Design review of a minibinder against a BrnT family toxin

The target was a BrnT family toxin from Candidatus Blackburnbacteria.

Target sequence: MPKPVDLSTIEGFDWDEANTIHIAKHNVDPKEAEEVFFDPRYKTIDDPKHSKTEERFVVYGKTGTERLLTVVFTVRSRKFRVVSARDMNREERRLYGKET

Starting binder sequence: MAKKKKKEEEEEERPDEVIERDAEQLPPEEREEFRRMIENYDEQLEERGMSRLQRRRMGVLAGFLVVLRYLQRRRREQQ

A model of the two together, with the target as the first chain:
Amino acid sequence: MPKPVDLSTIEGFDWDEANTIHIAKHNVDPKEAEEVFFDPRYKTIDDPKHSKTEERFVVYGKTGTERLLTVVFTVRSRKFRVVSARDMNREERRLYGKET
Amino acid sequence: MAKKKKKEEEEEERPDEVIERDAEQLPPEEREEFRRMIENYDEQLEERGMSRLQRRRMGVLAGFLVVLRYLQRRRREQQ
Repeated sequence: MPKPVDLSTIEGFDWDEANTIHIAKHNVDPKEAEEVFFDPRYKTIDDPKHSKTEERFVVYGKTGTERLLTVVFTVRSRKFRVVSARDMNREERRLYGKET
Repeated sequence: MAKKKKKEEEEEERPDEVIERDAEQLPPEEREEFRRMIENYDEQLEERGMSRLQRRRMGVLAGFLVVLRYLQRRRREQQ
């Protein structure tokens, strides 16, 4: 039988000084970026962009304080690693608010 | 709007809403297994002493990973 998805392999988020400082440039802290993943209305791209070494995914979502963020992330060693997080631009807000 | 009570209800409901939204993104034949996996994970976390909110939040992350892997699989099959 094929092995079922091992949910115990996801361990949360991968934060270090580098990515924390990077998103701080946009006045986003790690907690805000994480909140996007818990937005029931999140949107994501069906065809993620590829970097030189790994796939990068995008999630658009709303934080608990109603802030609209674009979060770029990868999956490393059973953790989500946020690479970038910033306020949505106009086109991204339009995509996020598109029909539901 | 009663912000305090409404906010607390939203915080408790958001993980479950995300999990159900994720199930809906999967093919119908995979949804029951997905929900069963999430429930099993929740039980394992409960045995480790996690609160219900923390367990459901971890379930959200696990479910999100399942959806990402499904989308990758679907993309490969359509190519």

All structures and binding effects described here were computed rather than measured, and would need confirming by experiment.

In the first trial, the I38H/Y41V/L61I/R74Y variant was predicted to bind far more weakly than the starting design, which remained the current lead. Binder Leu61, on helix 3, had nestled among target Ile10, Gly12, Phe13, Phe38 and Phe80, while binder Tyr41 lay against target Leu7. The variant could not be placed reliably. Isoleucine branches close to the backbone and may have fitted that hydrophobic patch poorly, but any of the four swaps could have contributed.

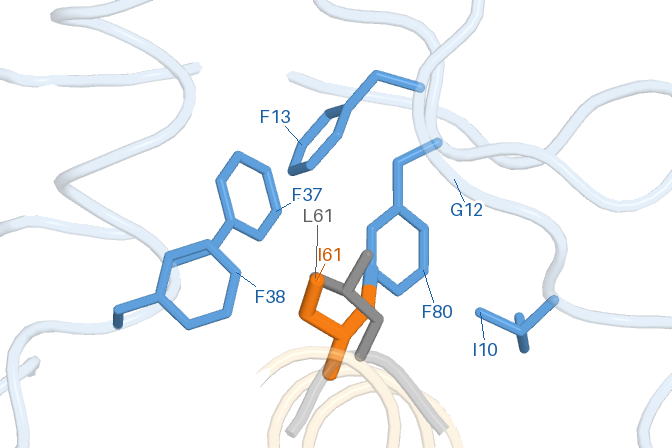
L61I beside target Ile10, Phe13, Phe38 and Phe80, with the old side chain gray, the new one orange and target residues blue. Throughout, dashed lines are the polar contacts of just the one model drawn; the text follows the consensus of the predictions, so the two can differ.

When the binder took on R14Y, its modelled engagement with the target was greatly impaired. Binder Arg14, on helix 1, had rested against target Pro40, whereas tyrosine found no lasting partner. Binder Val18 also lost its contact with target Phe38. A long, flexible side chain may reach this edge of the site more easily than a rigid ring.

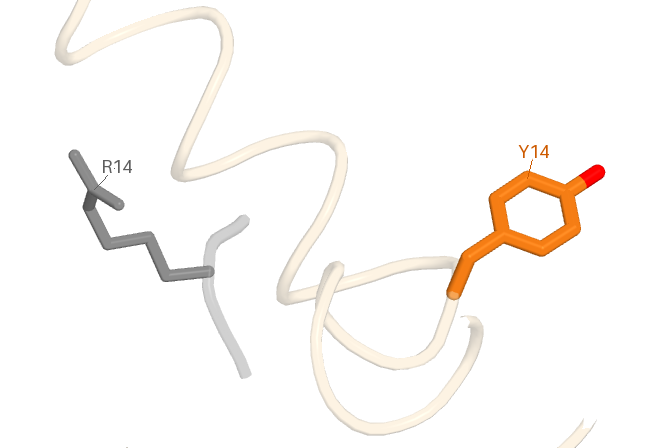
R14Y, with the old binder laid onto the new pose and no target residue near enough to draw.

Next came D22N, which improved predicted binding. Binder Asp22, on helix 1, had hydrogen-bonded to target Tyr42, and asparagine kept that bond while also packing against the residue. Binder Arg21 gained packing and a backbone hydrogen bond at the same tyrosine, and binder Tyr41 bonded to the backbone of target Leu7, although binder Phe64 lost touch with target Val59 and Phe73. A neutral amide is probably easier to bury beside an aromatic ring than a charged carboxylate. This variant became the current lead.

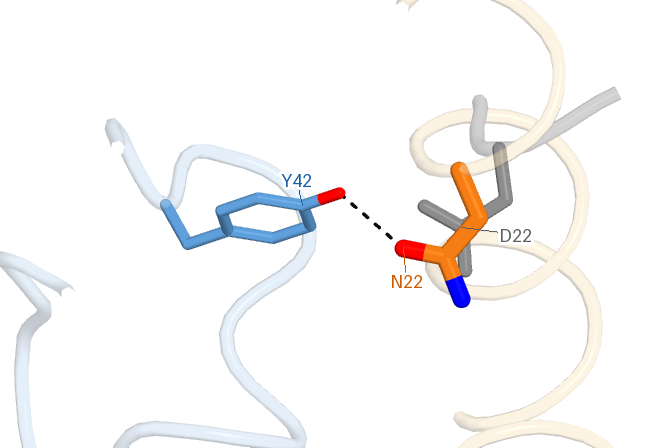
D22N beside target Tyr42.

The computed effect of N22L/Y41W/F64I/V66Y was that binding became much weaker than in the current lead. Binder Leu22 still touched target Tyr42, but its side chain could not hydrogen-bond, and binder Arg21 lost its hold there too. Binder Trp41 lay along target Ser8, Thr9 and Ile10, binder Tyr66 reached target Leu7, and binder Ile64 kept the phenylalanine's partners. The added packing apparently did not offset the losses, though no swap was isolated.

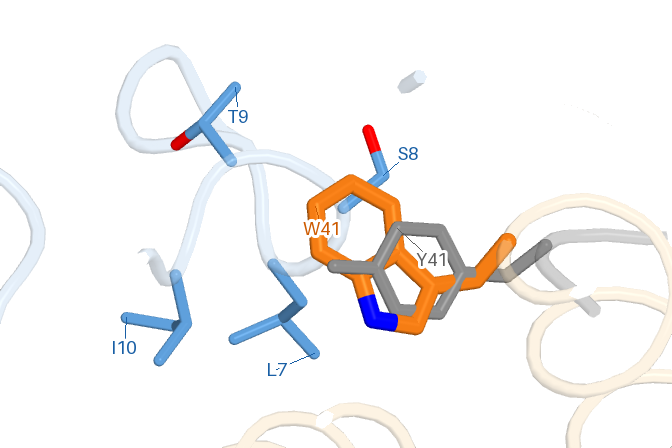
Y41W beside target Leu7, Ser8, Thr9 and Ile10.

In the R21H/Y41K/F64L/R69G variant, predicted binding was about as strong as in the current lead, which was kept. The pose shifted, and binder His21 bonded to the backbone of target Pro40 as well as Tyr42. Binder Leu64 retained the contacts with target Phe37, Tyr42 and Phe80, while binder Lys41 and Gly69 gave up those with target Val5, Leu7 and Ser8. Gains on helix 1 may have balanced losses along the target's N-terminal loop.

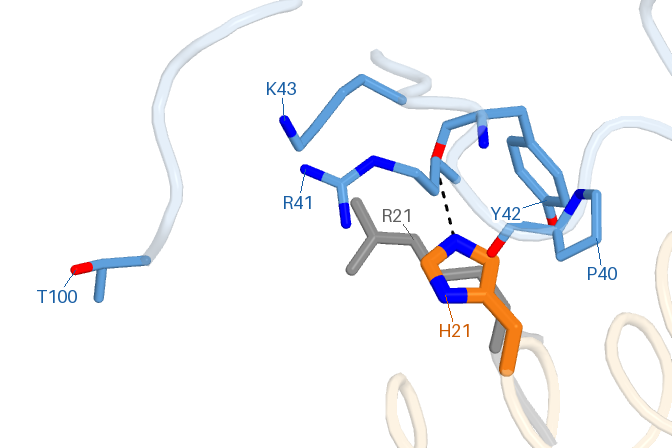
R21H beside target Pro40, Arg41 and Tyr42.

With E17P/L61A/A62P/R69Y, the binder's engagement was expected to be severely impaired, and no dependable pose emerged. Alanine removed most of binder Leu61, which had met target Gly12, Phe13 and Phe80. The prolines replaced helical residues touching target Pro40 and Leu7. Because proline lacks the backbone hydrogen that helices use for bonding, distortion was as plausible a cause as lost packing.

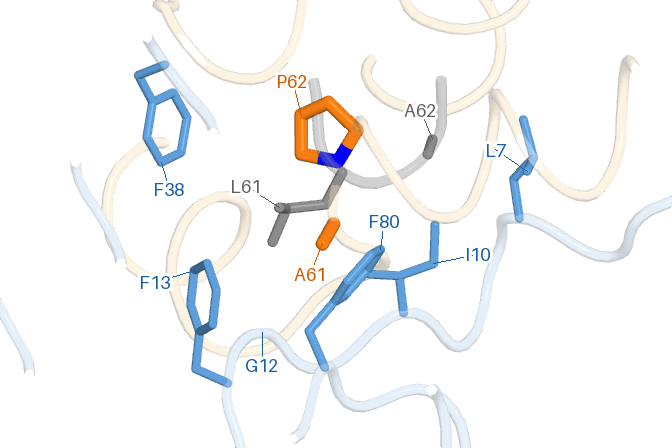
L61A/A62P laid onto the earlier design's pose, near target Leu7, Ile10, Phe13, Phe38 and Phe80.

The following trial was M58R, which left predicted binding about the same and was not carried forward. Binder Met58, on helix 3, had leaned on target Ile10, whereas arginine only grazed it. That contact therefore seemed to contribute little.

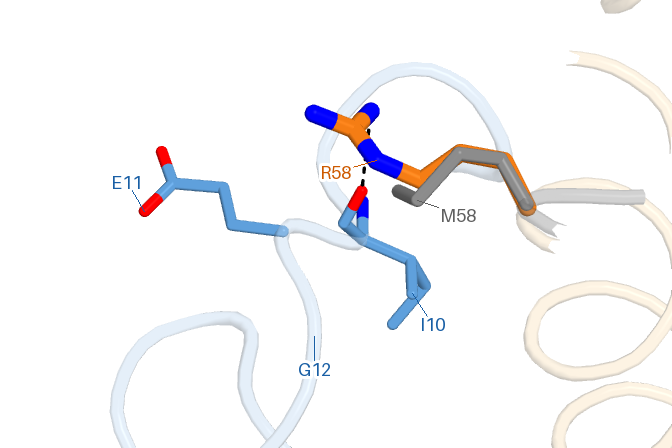
M58R beside target Ile10, Glu11 and Gly12.

The expected effect of R21M/V60R/F64Y/L65F was that binding got far weaker. The complex was too uncertain to show new contacts. Methionine could not reproduce the side-chain hydrogen bonding of binder Arg21, which had reached the backbone of target Tyr42. On helix 3, the swaps put a charge where the binder had met target Phe38, a hydroxyl near target Phe37 and Phe80, and more bulk near target Ile10. Each could have been costly against a hydrophobic surface.

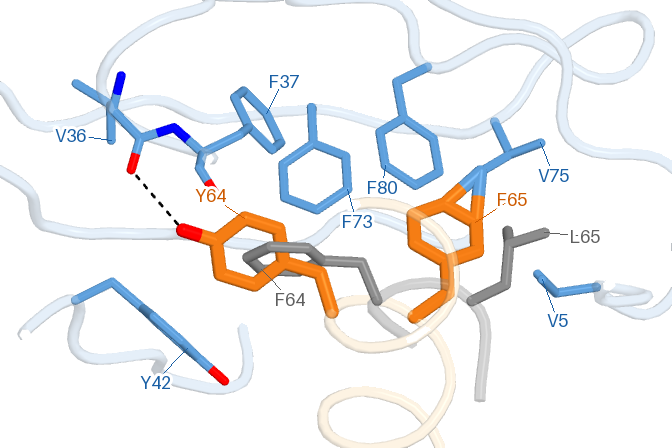
F64Y/L65F near target Val5, Phe37, Tyr42, Phe73 and Phe80.

In the V18T/Y41K/F64M/R69Q variant, the modelled hold on the target was weaker than in the current lead. Binder Thr18 gained a hydrogen bond to the backbone of target Phe38 but left target Tyr42, and binder Lys41 bonded to the backbone of target Ile10 in place of Leu7. Binder Met64 kept the same aromatic neighbours, while binder Gln69 merely brushed target Pro4 and Val5. The new hydrogen bonds may not have repaid the lost packing.

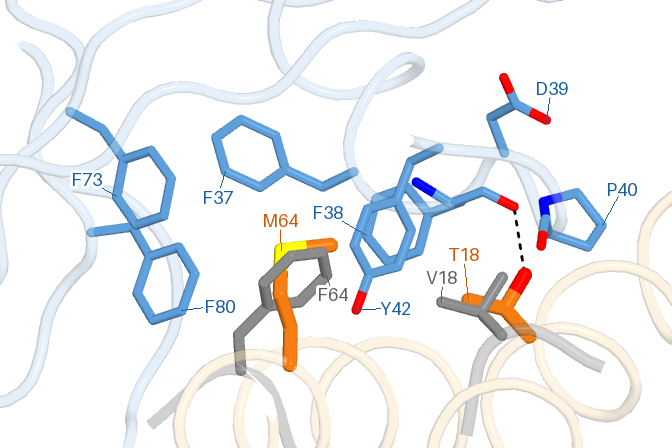
V18T/F64M near target Phe37, Phe38, Pro40, Tyr42 and Phe80.

When the binder took on R21H alone, its predicted engagement was preserved, and the current lead stayed in place. Histidine kept the arginine's bond to the backbone of target Tyr42, added one to target Pro40, and lay against both residues and target Arg41. However, binder Val18 parted from target Tyr42, and binder Tyr41 lost its bond to target Leu7. The closer local fit appeared to be an even trade.

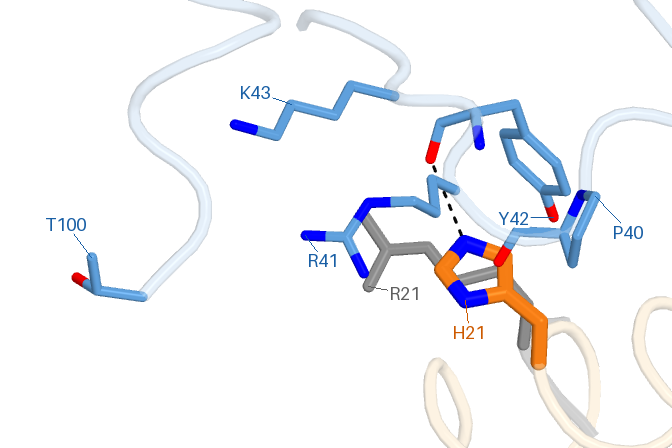
R21H with target Pro40, Arg41, Tyr42 and Lys43.

Then came E17V/R21E/N22V/Q72Y, which sharply worsened computed binding. In a shifted pose, binder Glu21 and Val22 made neither of the earlier hydrogen bonds to target Tyr42, and binder Val17 lost target Pro40. On helix 3, binder Tyr72 exchanged the glutamine's bond to target Glu55 for one to the backbone of target Val58. Losing the polar grip on target Tyr42 was a plausible cause, though it could not be separated from the rest.

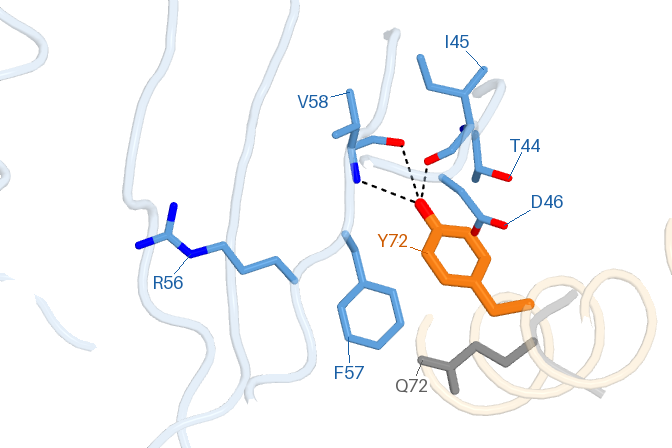
Q72Y near target Thr44, Phe57 and Val58, with the old binder laid onto the new pose.

The predicted effect of Y41F/F64W/Q72R/R75E was that binding fell steeply, and the binder had no trustworthy placement. Binder Arg75 had formed a salt bridge with target Asp46, which glutamate would tend to repel. Tryptophan may also have crowded the space binder Phe64 occupied beside target Phe37, Tyr42 and Phe80. The other swaps replaced hydrogen-bond partners of target Leu7 and Glu55, leaving several possible causes.

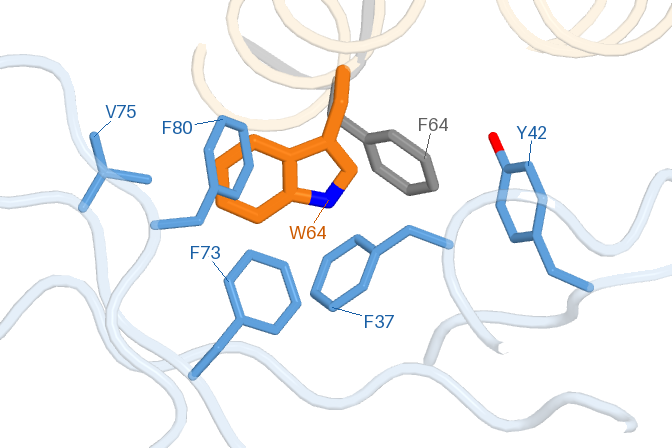
F64W laid onto the earlier design's pose, near target Phe37, Tyr42, Phe73 and Phe80.

In the R74Y variant, binding was computed to be weaker than in the current lead. There, binder Arg74 on helix 3 had formed a salt bridge with target Asp46, whereas tyrosine made no persistent contact. This single swap suggested that positive charge was useful beside the target's acidic loop.

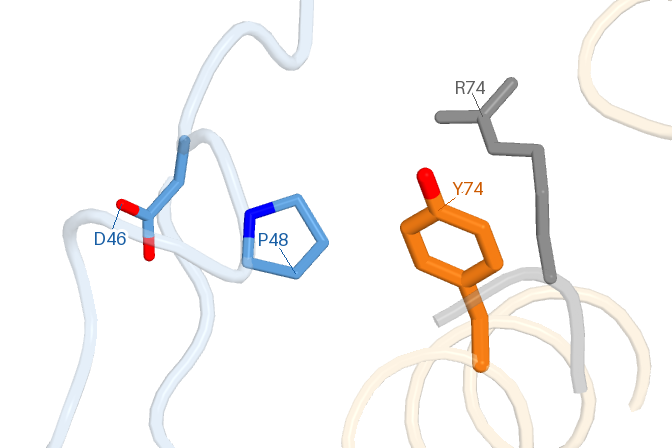
R74Y near target Asp46 and Pro48.

Once the binder carried N22S, its expected engagement was impaired. Binder Ser22 still hydrogen-bonded to target Tyr42 but lacked the asparagine's packing. Aspartate, serine and asparagine all made the bond, so the advantage of asparagine probably came from being both neutral and long enough to rest against the tyrosine.

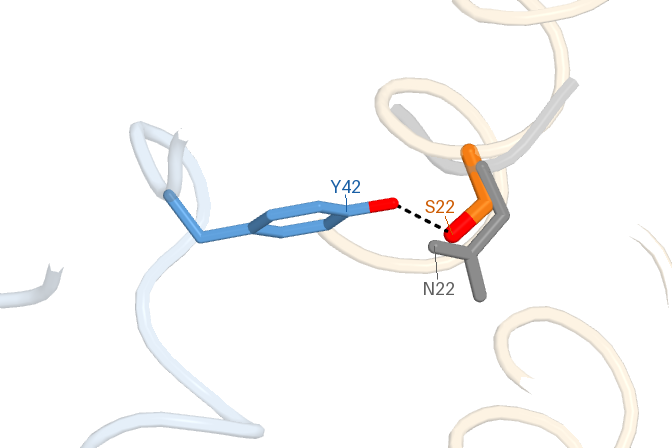
N22S beside target Tyr42.

Another trial brought I38G/M58R/L65A/R75H, which greatly worsened predicted binding and left the pose unresolved. Histidine, being mostly uncharged, was unlikely to maintain the salt bridge from binder Arg75 to target Asp46. Alanine shortened binder Leu65, which had touched target Ile10, and glycine may have loosened helix 2. M58R had been harmless alone, which pointed toward the other swaps or their combination.

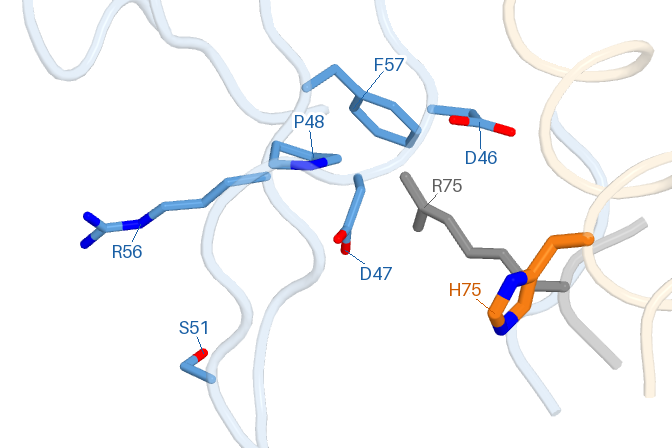
R75H near target Asp46, Asp47, Arg56 and Phe57.

The modelled effect of R14K/M37A/I38A/Y41Q was that binding became far weaker. Binder Lys14 lost the arginine's contact with target Pro40, and binder Gln41 touched target Leu7 without the tyrosine's backbone bond. The salt bridge from binder Arg75 to target Asp46 also disappeared. Both new alanines stayed near target Leu7, so any harm from them may have come through poorer packing within the binder.

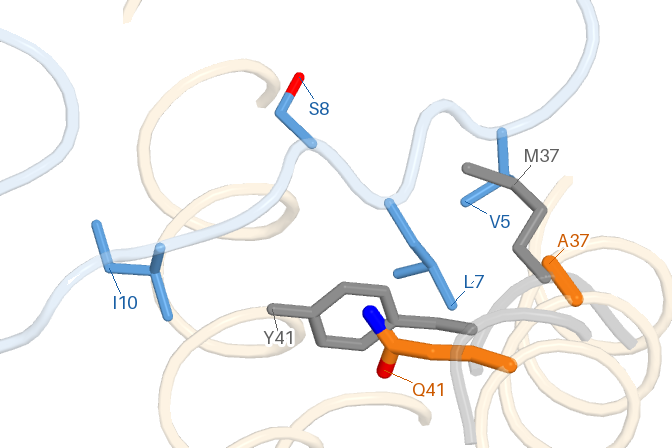
M37A/Y41Q near target Val5, Leu7, Ser8 and Ile10.

In the V60Y variant, the predicted attachment was weaker than in the current lead. Tyrosine on helix 3 met target Phe38 just as valine had, and binder Arg57 gained a salt bridge with target Glu34. Yet binder Arg14, Val18 and Met58 lost their contacts with target Pro40, Tyr42 and Ile10, respectively. The larger ring may have disturbed the surrounding fit.

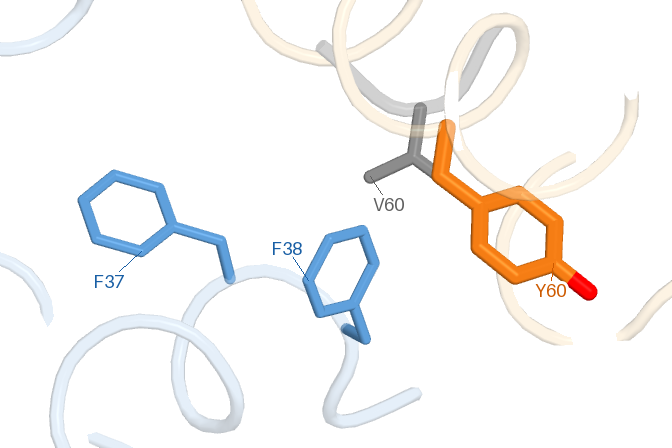
V60Y beside target Phe37 and Phe38.

When the binder took on R57K, its computed engagement was preserved, and the swap was not adopted. Lysine lay against target Phe38 as binder Arg57 had, probably because both offer a long hydrocarbon stem to the ring.

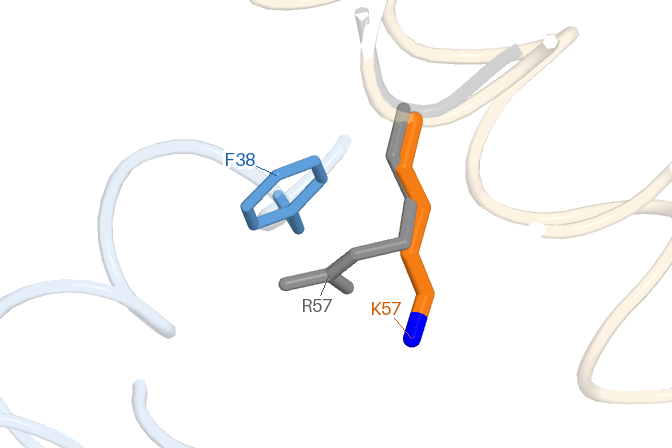
R57K beside target Phe38.

Next was E17K/R21H/L65G/V66A, which improved predicted binding and became the current lead. Binder His21 again bonded to the backbones of target Pro40 and Tyr42, while binder Lys17 only skimmed the proline that glutamate had packed against. Binder Gly65 made just glancing contact where leucine had met target Ile10, and binder Ala66 had no steady partner. Elsewhere on helix 3, binder Leu61 regained target Ile10, binder Phe64 regained target Val59, and binder Arg75 bonded to the backbone of target Arg56. Some contacts were lost, including the bond from binder Tyr41 to target Leu7. Smaller side chains may have let helix 3 settle more closely, but no single swap could be credited, and R21H alone had brought no gain.

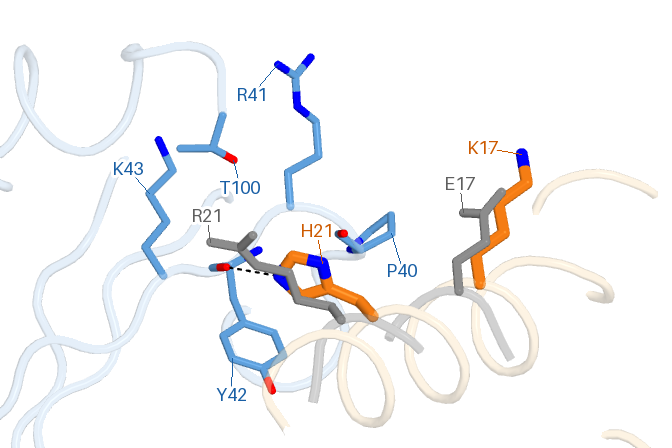
E17K/R21H near target Pro40, Arg41 and Tyr42.

The best design overall therefore carried E17K/R21H/D22N/L65G/V66A. It was predicted to bind far better than the start, with a confidently modelled interface.

Final binder sequence: MAKKKKKEEEEEERPDKVIEHNAEQLPPEEREEFRRMIENYDEQLEERGMSRLQRRRMGVLAGFGAVLRYLQRRRREQQ

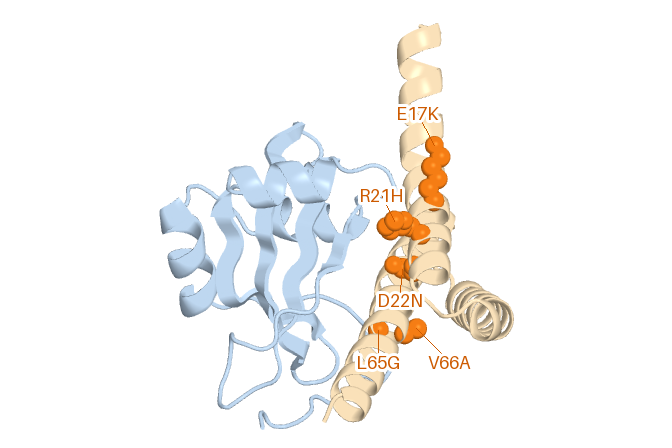
The whole final complex, with the target pale blue, the binder pale orange and side chains that differ from the start as orange spheres.

The predictions favored a binder with a hydrophobic centre on helix 3 and polar contacts to either side. In the centre, binder Leu61 sat among target Ile10, Gly12, Phe13, Phe38 and Phe80. Binder Phe64 met target Phe37, Tyr42, Val59 and Phe80, and binder Leu68, which was never varied, covered target Phe57, Phe73 and Phe80. Binder positions 61 and 64 changed only alongside other swaps, so their preferences remained tentative, and leucine at 64 was tolerated in one combination. At binder position 60, compact valine fared better than tyrosine.

On helix 1, the predictions favored asparagine at 22, both bonding to and packing against target Tyr42, and histidine or arginine at 21 to bond to the nearby target backbone. They also favored arginine over tyrosine at 14. Toward the end of helix 3, they supported keeping binder Gln72, Arg74 and Arg75 near the acidic patch formed by target Asp46 and Glu55. There was more freedom at binder positions 57 and 58, and small residues at 65 and 66 suited the best combination.

The changes most clearly disfavored were tyrosine at binder positions 14, 60 or 74, and serine or aspartate in place of binder Asn22. With less certainty, the combined swaps argued against prolines within the helices, bulkier rings at 64, removing the positive charge at 75, and giving up the hydrogen bonds to target Tyr42.